# Nanobody variants against an archaeal nucleotidyl transferase domain protein

The target is a polymerase nucleotidyl transferase domain-containing protein from Archaea.

Target sequence: MGSPTDGLVRRLQRFRRKVAGRYKIERMILFGSYARGRTHRFSDVDLIVVSPRFRRKNISARASPLYLEWDLELPVDFLCYTPEEFEALSKRPSLVREALGEGITIPV

Starting nanobody, numbered sequentially rather than by an antibody scheme: QLQLVESGGGLVQAGGSLRLSCTASGSAGTMGWFRQGPGKEREFVAKIRPTGGILYYVDSVKGRFTISRDNAKNTLYLQMNSLKSEDTAVYYCAAPDEEEPILIYWGKGTRVTVSS

Predicted complex (target, then binder):
């Protein structure tokens, strides 16, 4: 029961809870090498974060607060979308569509 | 409102060092450095908790850059060693608003140019 991915998912769940109310997070999805279980010591934790609070903000402005809140002491890459952008990208070839197929949704 | 002022940028040869400073107008919680290279989006570099523990560096600077702070002076530092041309960027100091952390206070930036 204690696989490395299960441990990471629990730590990400705590992170999501830390930021969820103030950031109004609707979805958080772990994707990439950690979701596939194919990691090395320099692998990034790849996260999609969906929030209406990202509206009218550019890509870097969306991710910057999350980088400042990040507390897992692992390399991380945030892909931050509005609900509208996430829905649109889910309907065509994109990292979002790949994450929906292969990713792990991080529960509240 | 928290005001942040960066300094210490300049022109340096590859392999060289620079120390950036950011003075805040008051006490702040977590503080960090971001940078924006030519034609690129602003990217995270490093952050430090108010207690002084170093939490995270982006991989491309790990082992070369050191973040630190002096809470008595409300000042954040970035010691940049073994500089590479890809480190050329405008460097920004950042701190989240204590009540609304999605809101970030930014400095105006300090320019670092690393020549080959």
């Amino acid at each position: 029961m204690g696989s490395p991915t299960d441990g990471l998912v629990r730590r990400l769940q705590r992170f999501r809870r830390k930021v969820a109310g103030r950031y109004k997070i609707e979805r958080m999805i772990l994707f990439g090498s950690y979701a596939r279980g194919r990691t090395h010591r320099f692998s990034d934790v790849d996260l999609i974060v969906v929030s209406p609070r990202f509206r009218r903000k550019n890509i870097s402005a969306r991710a910057s607060p999350l980088y400042l809140e990040w507390d897992l002491e692992l390399p991380v890459d945030f892909l931050c979308y509005t609900p509208e952008e996430f829905e649109a990208l889910s309907k065509r070839p994109s990292l979002v569509r790949e994450a929906l197929g292969e990713g792990i949704t991080i529960p509240v | 409102q928290l005001q942040l002022v960066e300094s210490g940028g300049g022109l340096v040869q590859a392999g060289g060092s620079l120390r950036l400073s950011c003075t805040a107008s008051g006490s702040a919680g977590t503080m960090g450095w971001f940078r924006q290279g030519p034609g690129k989006e602003r990217e995270f570099v490093a952050k430090i908790r108010p207690t002084g523990g170093i939490l995270y560096y982006v991989d491309s600077v790990k082992g070369r850059f050191t973040i630190s702070r002096d809470n008595a002076k409300n000042t954040l530092y970035l010691q940049m060693n073994s500089l590479k041309s890809e480190d050329t960027a405008v460097y920004y100091c950042a701190a989240p608003d204590e009540e609304e952390p999605i809101l970030i206070y930014w400095g105006k930036g300090t320019r670092v140019t690393v020549s080959s």

All structures and binding effects described here come from computed models of the complex, not from measurement.

## CDR3 at position 102

The first mutant carries I102L, which is predicted to make binding no different from that of the starting design, our initial baseline. In the binder's third complementarity-determining region (CDR3), I102 rests against target Y23, R53, F54 and P65. Leucine gives up F54 but keeps the others, suggesting that this patch tolerates a differently branched hydrocarbon of the same size. The baseline keeps isoleucine.

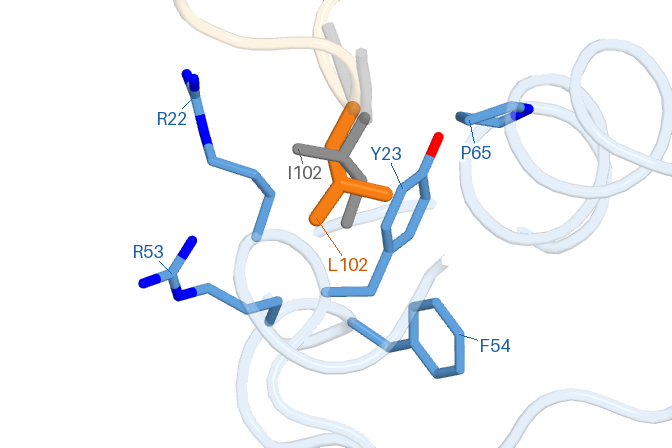
Binder I102L near target Y23, R53, F54 and P65, with the old side chain in gray, the new in orange and target residues in blue. In every panel, a dashed line is a polar contact in that particular model; a bond that most other predictions lack is treated as absent in the text.

If I102D is introduced instead, binding is expected to weaken. The model cannot place this mutant reliably, so its contacts cannot be compared with those of I102. A plausible explanation is that aspartate removes nonpolar surface and puts a charge in a largely hydrophobic patch, at a cost that target R53 does not repay. I102 stays.

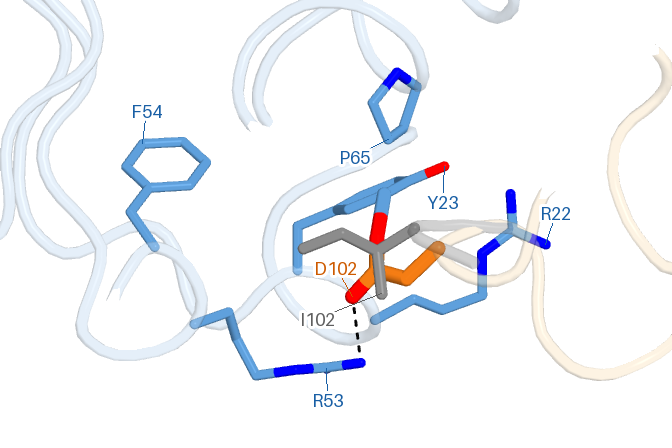
Binder I102D near target Y23, R53, F54 and P65.

## The CDR2 region

The predicted affinity with Y56V roughly equals that of the baseline. Binder Y56, on the strand leaving CDR2, lies against target W70 and P75 and hydrogen-bonds to the backbone of target V76. Valine only grazes W70, and binder K47 loses its hydrogen bond to the backbone of target Y67. Since these losses cost so little, the tyrosine probably contributes less than its contacts suggest. Valine is not adopted.

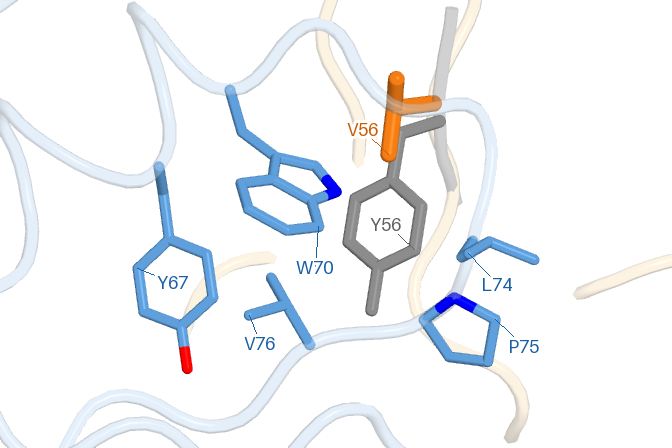
Binder Y56V near target Y67, W70, P75 and V76.

Adding Y56I to the binder is predicted to make binding tighter. Isoleucine also gives up the tyrosine's contacts and the bond from binder K47 to target Y67, but it settles against target E73. With one more carbon than valine, it may better reach the nonpolar stem of that glutamate, for even a charged residue offers a surface for packing. Y56I enters the baseline.

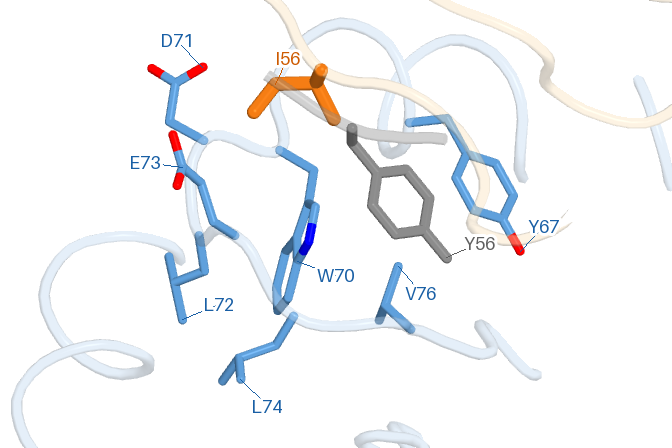
Binder Y56I near target W70, D71, E73 and V76.

If R49K is introduced into this new baseline, modelled binding weakens. Binder R49, in CDR2, forms a salt bridge with target D71 while lying near the positive charge of target K18. Lysine keeps the charge but finds no stable partner. The site appears to need the longer reach or broader hydrogen-bonding head of arginine, which is retained.

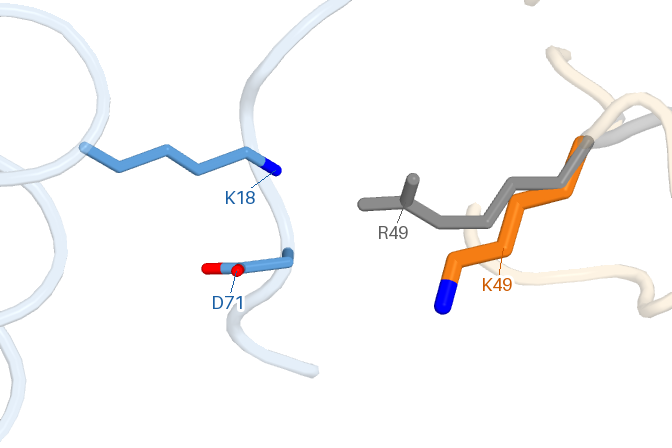
Binder R49K near target K18 and D71.

## CDR3 at position 100

The computed affinity conferred by E100D far exceeds that of the baseline. Both glutamate and aspartate form a salt bridge with target R53, and the new contacts arise elsewhere. Binder T30 comes against target L68, while binder R49 gains a salt bridge to target E69 and a hydrogen bond to its backbone. Aspartate is one methylene shorter, so it may hold R53 in a geometry that seats the rest of the nanobody better. E100D is carried forward with Y56I.

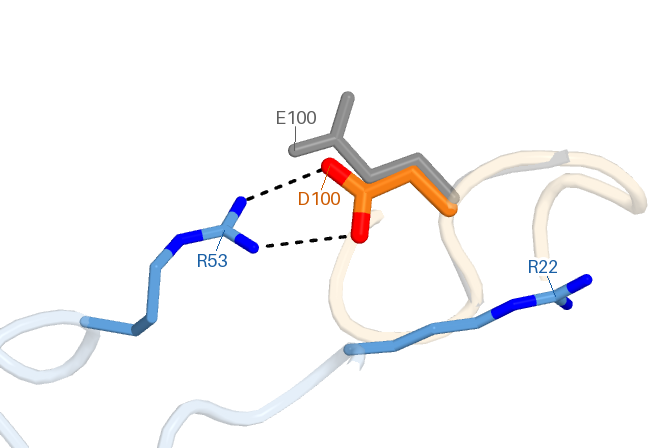
Binder E100D near target R22 and R53.

## CDR2 and the target's acidic stretch

Adding L55K is expected to tighten binding. Binder L55, at the end of CDR2, has no lasting contact with the target, and lysine merely brushes target E73. Elsewhere, binder P96 now meets target L68. Such light direct contact does not explain the gain, although a positive charge may be favorable near the acidic target residues E69, D71 and E73. L55K joins the baseline.

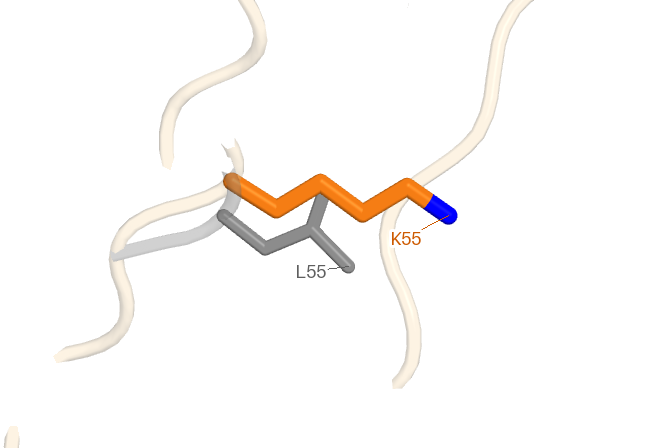
Binder L55K, with no target residue close enough to be drawn.

If R49A is introduced, binding is predicted to weaken. In this baseline, binder R49 forms salt bridges with target E69 and D71 and hydrogen-bonds to the E69 backbone. Alanine reaches none of these, and the salt bridge from binder K47 to target D71 also disappears. Relief from any repulsion by target K18 seems too small to offset the losses, so R49 stays.

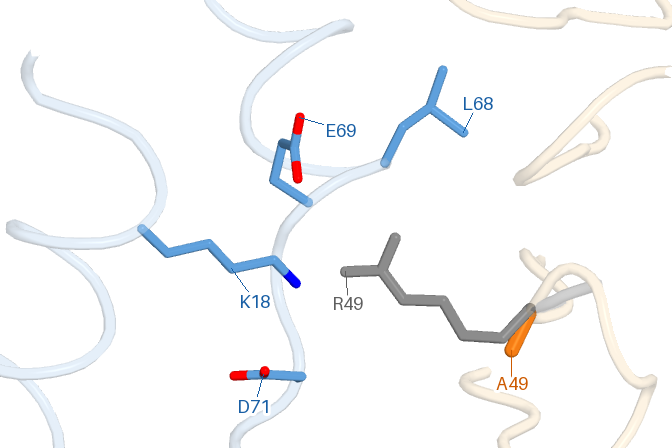
Binder R49A near target K18, L68, E69 and D71.

The modelled affinity with I56Y, which restores the starting residue, falls far below that of the baseline. Both side chains now lie against target D71 and E73. With tyrosine, however, binder K47 and R49 lose their salt bridges to D71, and binder T30 leaves target L68. The hydrogen bond from K47 to the backbone of target Y67 returns but apparently does not compensate. The bulky ring probably shifts how the nanobody sits, at the expense of neighboring charge pairs. I56 is kept.

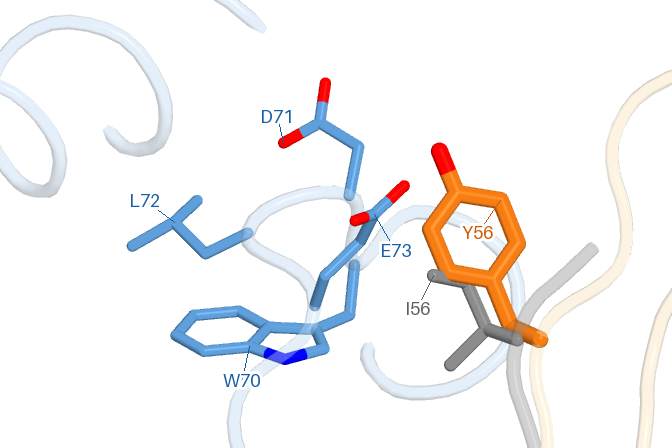
Binder I56Y near target W70, D71, L72 and E73.

## CDR3 opposite target R22, Y23 and R53

Adding P101M is predicted to make binding weaker. Binder P101 leans on target R22, and its backbone accepts a hydrogen bond from target Y23. Methionine spreads across target V19, R22, Y23 and E69 but lacks that bond. Proline restricts the backbone and may hold CDR3 in a shape worth more than the wider contact of a flexible side chain. The baseline is unchanged.

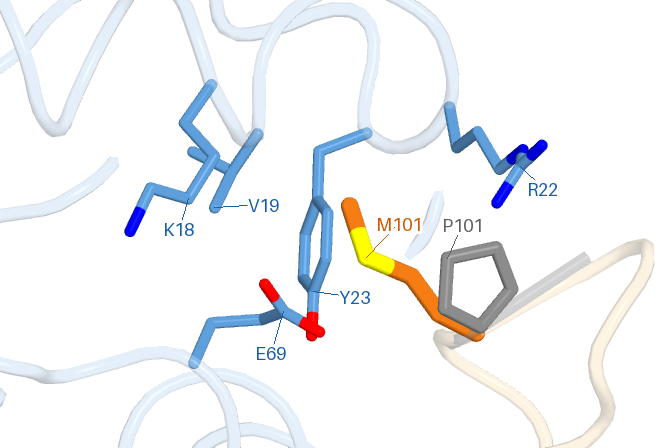
Binder P101M near target V19, R22, Y23 and E69.

If D100Y is introduced, computed binding weakens greatly. The salt bridge from binder D100 to target R53 gives way to a hydrogen bond from a large, neutral side chain. Taken with the glutamate comparison, this suggests that the position benefits from both negative charge and short length. Tyrosine offers neither, and D100 remains.

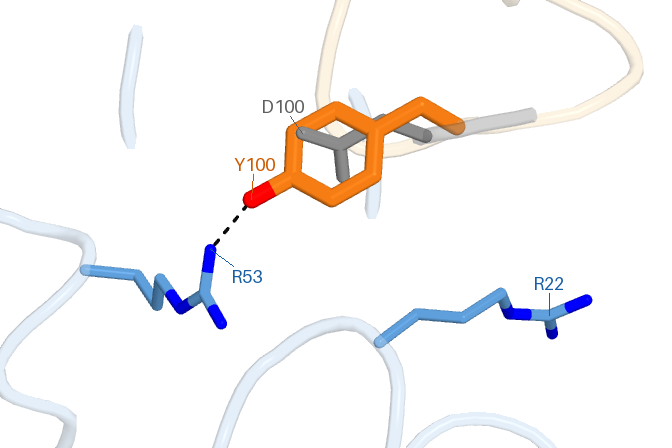
Binder D100Y near target R22 and R53.

The predicted affinity conferred by P101L trails that of the baseline. Leucine preserves the contact with target R22 but, like methionine, loses the backbone hydrogen bond to target Y23. Hydrophobic character alone therefore seems unable to stand in for proline's geometry, and the replacement is dropped.

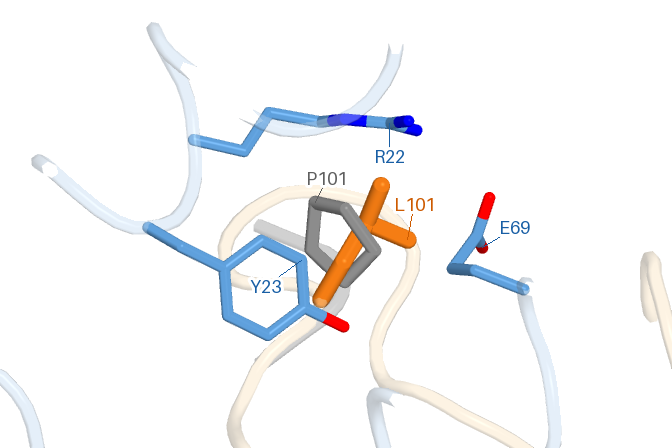
Binder P101L near target R22, Y23 and E69.

Adding P101V is expected to make binding much weaker. Valine touches target R22 and Y23, yet the backbone hydrogen bond is again absent, and the neighboring binder residue I102 loses contact with target P65. Valine branches right next to the backbone and may distort the loop more than methionine or leucine does, which would account for the larger penalty. P101 stays.

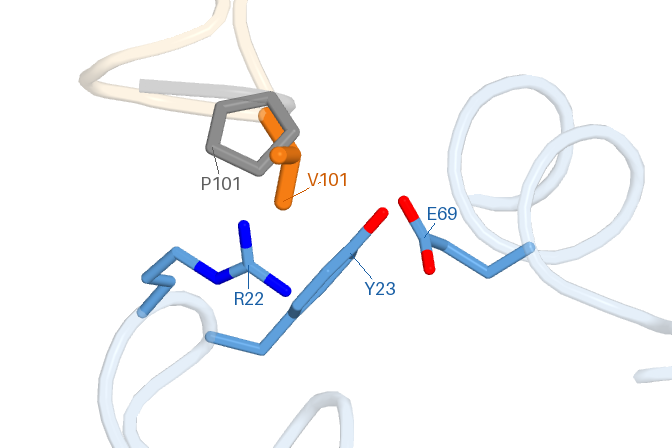
Binder P101V near target R22, Y23 and E69.

If E99Q is introduced, predicted binding stays about the same. Binder E99 hydrogen-bonds to target R22 through its backbone, whereas glutamine makes no persistent contact with the target. Neither that bond nor the charge appears to matter much, in contrast to the sensitivity of the adjacent position 100. The baseline keeps E99.

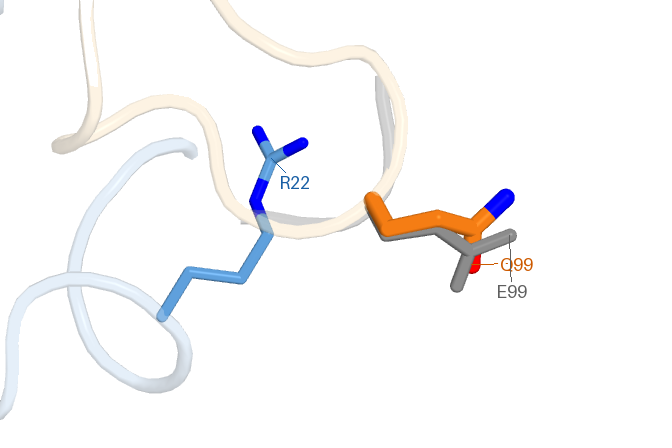
Binder E99Q near target R22.

## CDR1 and CDR2 near target K18

The affinity modelled for T30E is lower than that of the baseline. Binder T30, in CDR1, rests on target L68. Glutamate keeps this contact and adds a salt bridge to target K18, but it also approaches the negative charge of target E69. Meanwhile, binder I104 gains contact with L68, binder P96 loses it, and binder R49 no longer lies near K18. Repulsion from E69 and the altered packing may together outweigh the new salt bridge. T30 is retained.

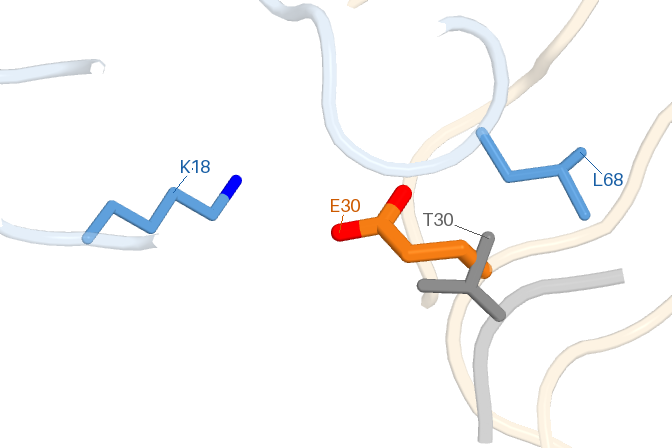
Binder T30E near target K18 and L68.

Adding R49K, this time to the baseline containing D100 and K55, is predicted to make binding far weaker. Lysine loses arginine's interactions with target E69 and D71 while remaining near the positive target K18. Binder K47 also loses its salt bridge to D71 and binder T30 leaves target L68, although binder F34 gains contact with target Y67. The penalty is larger than before, plausibly because arginine now engages E69 and has more to lose. The replacement is not kept.

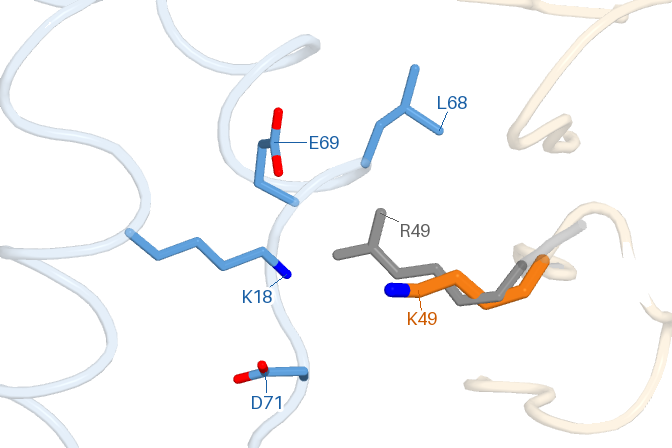
Binder R49K near target K18, L68, E69 and D71.

## The interface as a whole

The best design in the series combines L55K, Y56I and E100D. Its interface is modelled with confidence, and its predicted binding is far better than that of the starting nanobody.

Final sequence: QLQLVESGGGLVQAGGSLRLSCTASGSAGTMGWFRQGPGKEREFVAKIRPTGGIKIYVDSVKGRFTISRDNAKNTLYLQMNSLKSEDTAVYYCAAPDEEDPILIYWGKGTRVTVSS

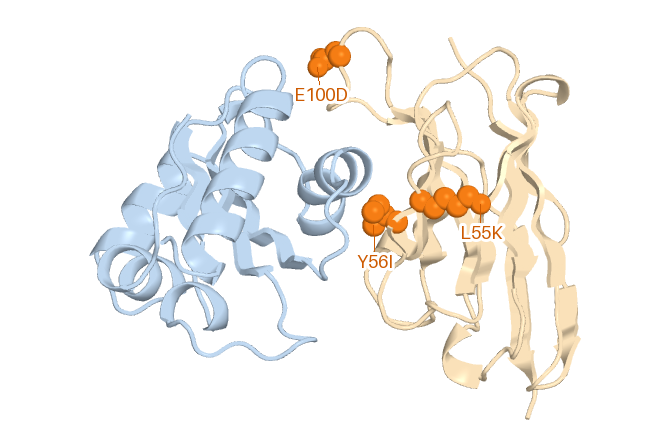
The final complex, with the target in pale blue, the binder in pale orange and the side chains changed by L55K, Y56I and E100D as orange spheres.

In CDR3, the predictions favor a short acidic side chain, D100, opposite target R53, followed by P101 against target R22 and Y23. Binder position 102 suits an aliphatic residue, either isoleucine or leucine, against target Y23, R53 and P65. Position 99 accepts glutamine about as well as glutamate.

Around CDR2, the predictions favor positive charge facing the target's acidic stretch: arginine specifically at binder position 49, paired with target E69 and D71, and lysine over leucine at 55. At binder position 56, isoleucine suits target D71 and E73 better than the smaller valine or the larger tyrosine.

Binder K47 also pairs with target D71, while binder T30, F34, F44, P96, I104 and W106 cover the helical surface formed by target S64, P65, Y67 and L68. Of these binder positions only 30 is varied, so the preferences of the others remain untested.

The models disfavor aspartate at binder position 102, glutamate at 30, tyrosine at 56 or 100, lysine or alanine at 49, and methionine, leucine or valine at 101. Across the interface, they favor side chains whose length and shape preserve the surrounding salt bridges and backbone hydrogen bonds, even over those that make more contacts of their own.